Scientist: The target is an IPExxxVDY family protein from Pasteurellaceae: MKKFVGDINIFLNALGEKQGSNLILKAISIVATDFEVEYFECDNIQHTYFHFFKRGVDFVFSKNNDSEFLESIFFYVNKYNNEYYEYPFLEQLFLELDNKFTQNDLIVKFGKPEAYSDNWIRYSINNKYVHFEFNELKELSQITLFIK

The starting minibinder is: MEELEERLEELEERIARLFRALRYLRYALFSVFFMQGPDGDGDAHSDDDDDDSEEAAALRALAAILSGIISELDAEAREAEEEYEEVAEEIAQ

Modelled complex:
Amino acid sequence: MKKFVGDINIFLNALGEKQGSNLILKAISIVATDFEVEYFECDNIQHTYFHFFKRGVDFVFSKNNDSEFLESIFFYVNKYNNEYYEYPFLEQLFLELDNKFTQNDLIVKFGKPEAYSDNWIRYSINNKYVHFEFNELKELSQITLFIK
Amino acid sequence: MEELEERLEELEERIARLFRALRYLRYALFSVFFMQGPDGDGDAHSDDDDDDSEEAAALRALAAILSGIISELDAEAREAEEEYEEVAEEIAQ
Repeated sequence: MKKFVGDINIFLNALGEKQGSNLILKAISIVATDFEVEYFECDNIQHTYFHFFKRGVDFVFSKNNDSEFLESIFFYVNKYNNEYYEYPFLEQLFLELDNKFTQNDLIVKFGKPEAYSDNWIRYSINNKYVHFEFNELKELSQITLFIK
Repeated sequence: MEELEERLEELEERIARLFRALRYLRYALFSVFFMQGPDGDGDAHSDDDDDDSEEAAALRALAAILSGIISELDAEAREAEEEYEEVAEEIAQ
């Protein structure tokens, strides 16, 4: 797998950081200056969402004992999610893709994915993951960054 | 006029509930997609994992169910947003 180039590395570096860290603040500054906060609990696991509705982004924090860490970042594209505008800086996110985001384009540029299916492909960098989802028209619908 | 304004409030609340449900369902769907990889069930390989064929089929079925629910709720949200715009236009007249 070839290395990613672009803003993607700033977001990947923020994964796993404690809420309020400088790396997370740097990532937030790329997206917007404000966001809405929502608290959500599922199966006794507490999550905090930072919603950037007008930028097509969610930051999701998970609570681990007494601290919250950035678990995942979602980027919504191609009007996949009605609630959010599309992420406007996709070109800067992955500079080498030149707005070519088909499954084949990704494989040509980045090589063999660590896992894939008909409607998604995923790459890994150590314990961090970049997951690309596609709609029924084979158009990119969502990018998810996740730390295990 | 008062009925139209009450309808707008009902539509706003319904849209908000639908969007909240959709946010959590999409997170759940991503989680299911993540489980369909090598790290989701241990030593599993991506699309050639036949040591847990019943589990792999169950995960695909769950993803299909979640995708279907998401699609249905998304359609309901779009319809509610369209009605909201229609009622808002009537009030503006």

Where does it sit?

Colleague: Its first helix lies across the target's strands, among aromatics such as F74, W120 and F146 and charged residues such as E38 and R122. The binder's following loop and second helix reach the site's edges. Every structure and outcome here comes from computational prediction, not measurement.

Scientist: The binder's loop residue G40 has no steady contact. Would G40A give me a better binder?

Colleague: No, a predicted equivalent, so it isn't kept. Alanine only grazes target Y116, S117 and W120.

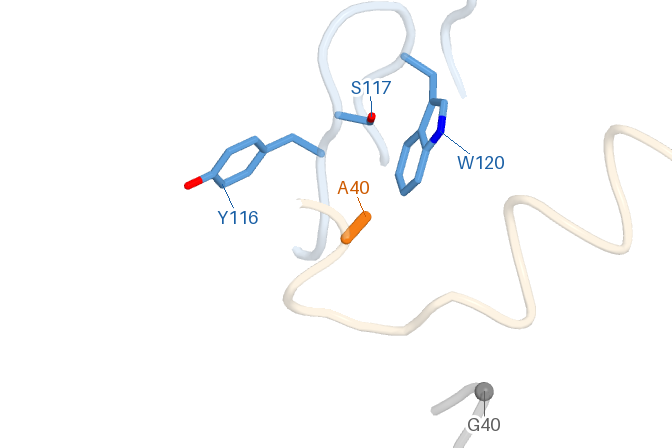
G40A near target Y116, S117 and W120, with the old side chain gray, the new one orange and target residues blue. Throughout, dashed lines are the polar contacts of just the one model drawn; the text follows the consensus of the predictions, so the two can differ.

Scientist: In the first helix, F33 rests on target W120 and E133, its backbone hydrogen-bonding to R122. Would I regret F33Y?

Colleague: No, predicted binding improves, making this the current lead. Tyrosine keeps the packing, adds target H131 and hydrogen-bonds to N119. Its hydroxyl probably supplies a polar anchor without sacrificing the ring.

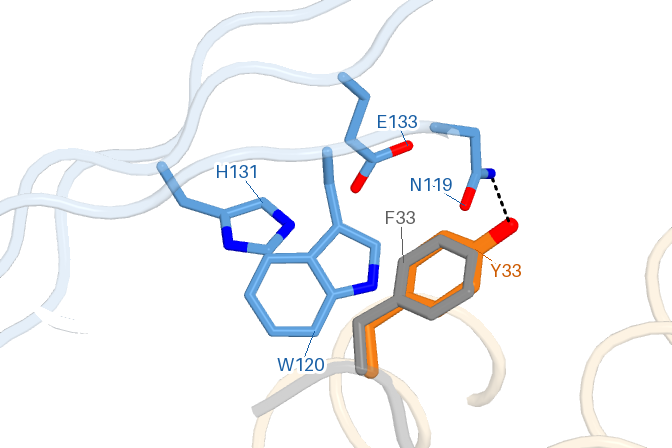
F33Y with target N119, W120, H131 and E133.

Scientist: Does Y33R, replacing that ring and its bond to target N119, leave binding intact?

Colleague: No, it impairs predicted binding, and no reliable pose emerges. Arginine might seem suited to target E133, but the site apparently prefers an aromatic ring.

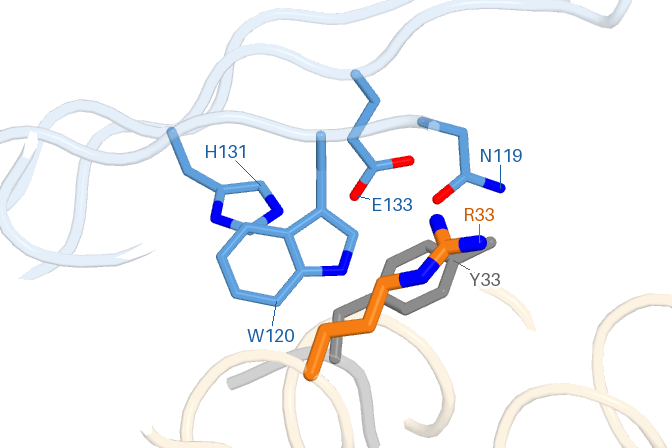
Y33R with target N119, W120, H131 and E133.

Scientist: Loop residue D39 brushes target Y116. Could D39K boost affinity?

Colleague: No, predicted binding stays level. Lysine lies against Y116, but reversing the charge seems to gain little.

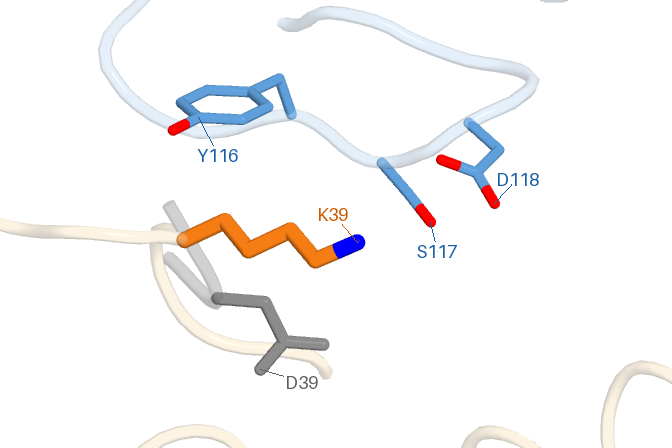
D39K with target Y116, S117 and D118.

Scientist: First-helix Y24 hydrogen-bonds to target E38 and leans on target F40, while loop residue D41 has no steady partner. Would Y24H/D41S be better?

Colleague: Yes, it is predicted to bind better and becomes the current lead. Histidine still meets F40, and serine finds no steady contact. These contacts don't explain the gain, and neither mutation can take sole credit.

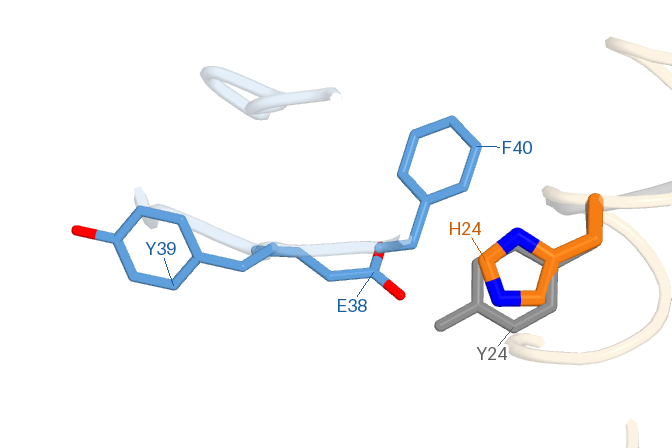
Y24H with target E38, Y39 and F40.

Scientist: Along that helix, F19 contacts target N82 and E83, R23 forms salt bridges with target E38 and E83, and F34 lies against target R122, Y129, F146 and K148. Would I regret F19Q/R23G/F34E?

Colleague: Probably; predicted binding gets far worse, with no dependable pose. Glycine cannot form salt bridges and may destabilize the helix, but two rings disappear too, so the blame can't be assigned.

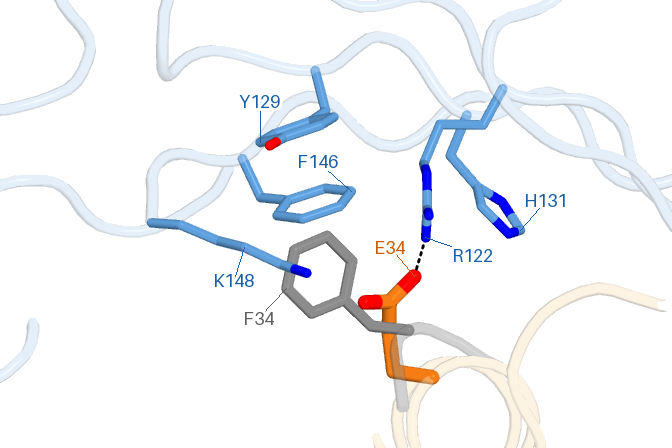
F34E with target R122, Y129, H131, F146 and K148.

Scientist: Nearby, F30 sits on target F74, H131, T144 and F146. Does F30L/F34M, replacing both phenylalanines, leave binding intact?

Colleague: Yes, essentially untouched in the prediction, so the lead stands. Leucine retains F74 and T144, and methionine retains target R122, F146 and K148. Binder Y27 gains packing against target V60 and E71, perhaps offsetting the losses.

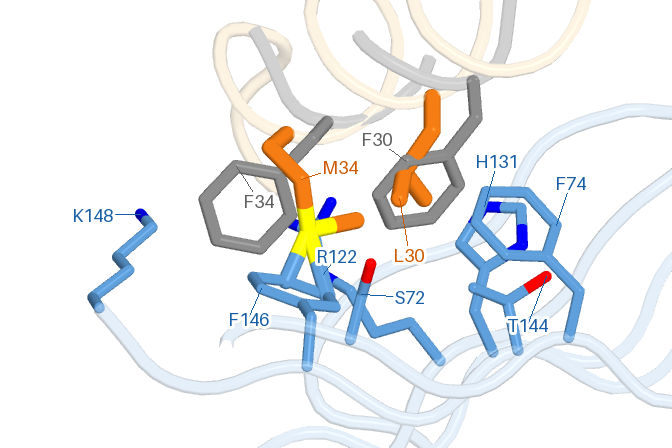
F30L/F34M with target F74, R122, H131, T144, F146 and K148.

Scientist: First-helix R20 pairs with target E38, and the binder's loop residue P38 touches target A115. Could R20M/P38W boost affinity?

Colleague: No, it is expected to stay level. Methionine rests against E38 and tryptophan reaches target K148, while binder Y33 and Q36 lose backbone hydrogen bonds to target R122. R20's salt bridge looks dispensable, at least in this combination.

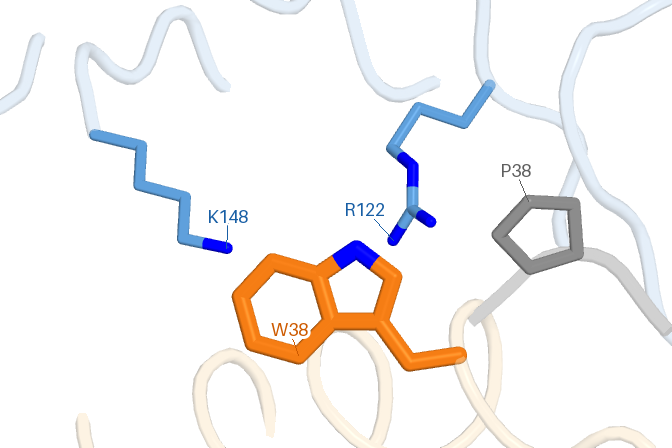
P38W with target R122 and K148.

Scientist: Mid-helix, Y27 hydrogen-bonds to target E71 and contacts F74. Would Y27W give me a better binder?

Colleague: No, a worse one, by prediction. Tryptophan touches target H47, V60 and F74 but loses the E71 bond. Extra bulk apparently can't replace a well-placed hydroxyl.

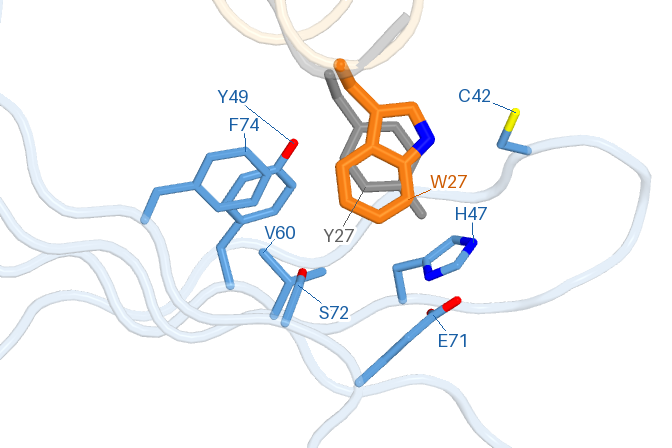
Y27W with target H47, V60, E71 and F74.

Scientist: First-helix R26 rests on and hydrogen-bonds to target N81. The binder's loop G42 has no steady contact, and its second-helix E81 skims target N82. Would I regret R26K/G42N/E81D?

Colleague: Probably; modelled binding gets worse. Lysine hardly reaches N81, and the other two have no steady partners. Losing arginine's reach and hydrogen bond is a plausible cause, though this variant doesn't isolate it.

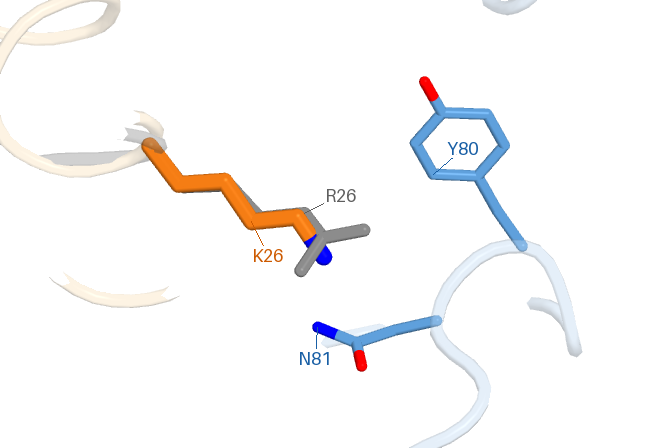
R26K with target Y80 and N81.

Scientist: Binder G40 still lacks a steady contact. Does G40A leave the current lead's binding intact?

Colleague: Yes, predicted binding is essentially unchanged, and it isn't kept. Alanine now settles against target Y116, seemingly too small a contact to matter alone.

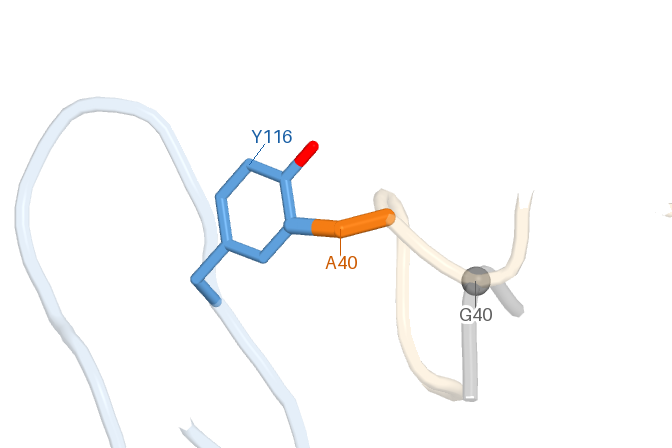
G40A with target Y116.

Scientist: Binder F34 spans target R122, Y129, F146 and K148. Could F34A boost affinity?

Colleague: Yes, it likely does in the model, and this becomes the current lead. Alanine keeps F146 and its backbone hydrogen-bonds to K148, while binder Y27 gains target V60. A small side chain may let the helix seat more snugly.

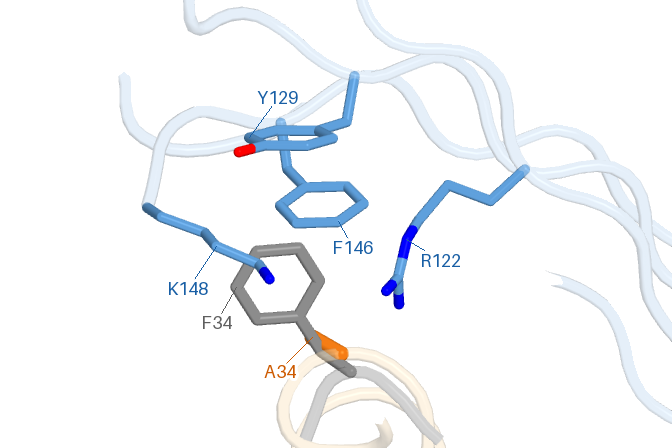
F34A with target R122, Y129, F146 and K148.

Scientist: Binder F19 lies against target N82 and E83. Would F19Y be better?

Colleague: No, the prediction is equivalent. Tyrosine hydrogen-bonds to N82, but binder R26 loses its bond to target N81, possibly an even trade.

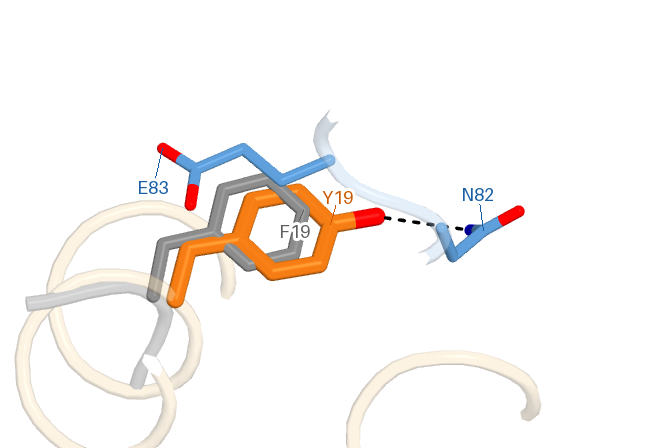
F19Y with target N82 and E83.

Scientist: Take F19 again, with F30 on the patch around target F74 and F146, and Y33 on target W120, H131, E133 and N119. Would I regret F19K/F30R/Y33G?

Colleague: Probably; predicted binding is far worse, and no convincing pose remains. Three rings go at once, and putting charge on a largely hydrophobic patch is probably costly, though the individual effects are unknown.

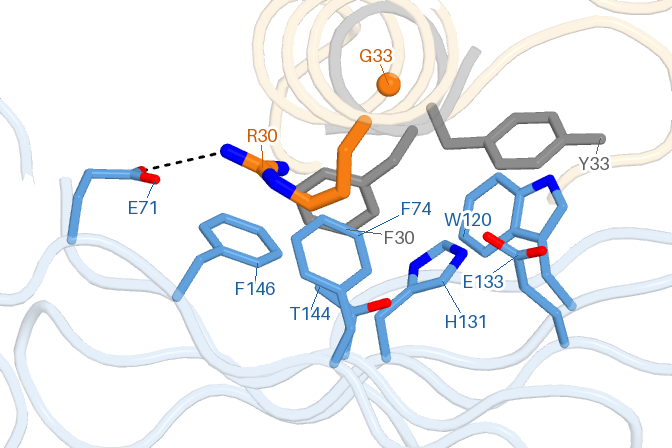
F30R/Y33G with target F74, W120, H131, E133, T144 and F146.

Scientist: In the binder's loop, D39 now rests on target Y116 and G40's backbone hydrogen-bonds to target K112. Second-helix D74 grazes target N82. Does D39N/G40A/D74N leave binding intact?

Colleague: Yes, and predicted binding improves, giving a new lead. N39 hydrogen-bonds to Y116, while A40 pairs backbone to backbone with Y116 and touches target W120. N74 bonds to target N81, and binder R26 switches from N81 to target D58 and Y76. G40A alone made no difference in earlier backgrounds, so the asparagines or the combination probably matter. Shedding two negative charges may suit this acidic target.

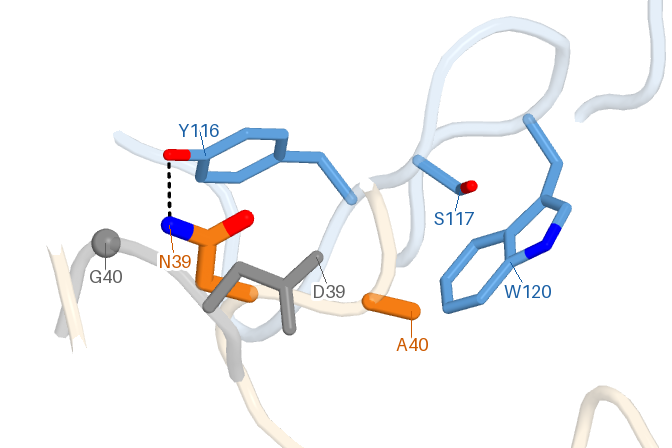
D39N/G40A with target Y116, S117 and W120.

Scientist: Which design comes out best?

Colleague: That one, carrying Y24H/F33Y/F34A/D39N/G40A/D41S/D74N. It is predicted to bind far better than the start, with a confidently modelled interface: MEELEERLEELEERIARLFRALRHLRYALFSVYAMQGPNASGDAHSDDDDDDSEEAAALRALAAILSGIISELNAEAREAEEEYEEVAEEIAQ

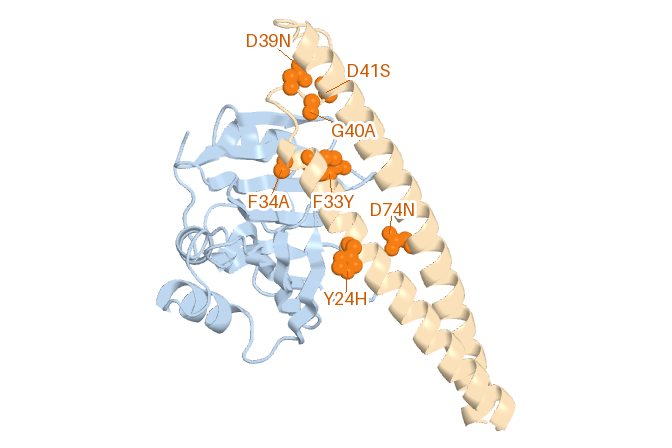
The final complex, with the target pale blue, the binder pale orange and side chains that differ from the start as orange spheres.

Scientist: So what does this target want?

Colleague: The predictions favor a first helix with tyrosines at binder positions 27 and 33, each combining ring packing with a hydrogen bond, to target E71 and N119 respectively. They favor a hydrophobic residue at 30, alanine at 34, and either phenylalanine or tyrosine at 19.

With less certainty, since these changed only in groups, they favor arginines at binder 23 and 26 facing the target's acidic residues, histidine at 24, uncharged residues at 39 to 41 beside target Y116, and asparagine at 74. Avoid tryptophan at 27, arginine at 33, and stripping several of the helix's rings or salt bridges at once.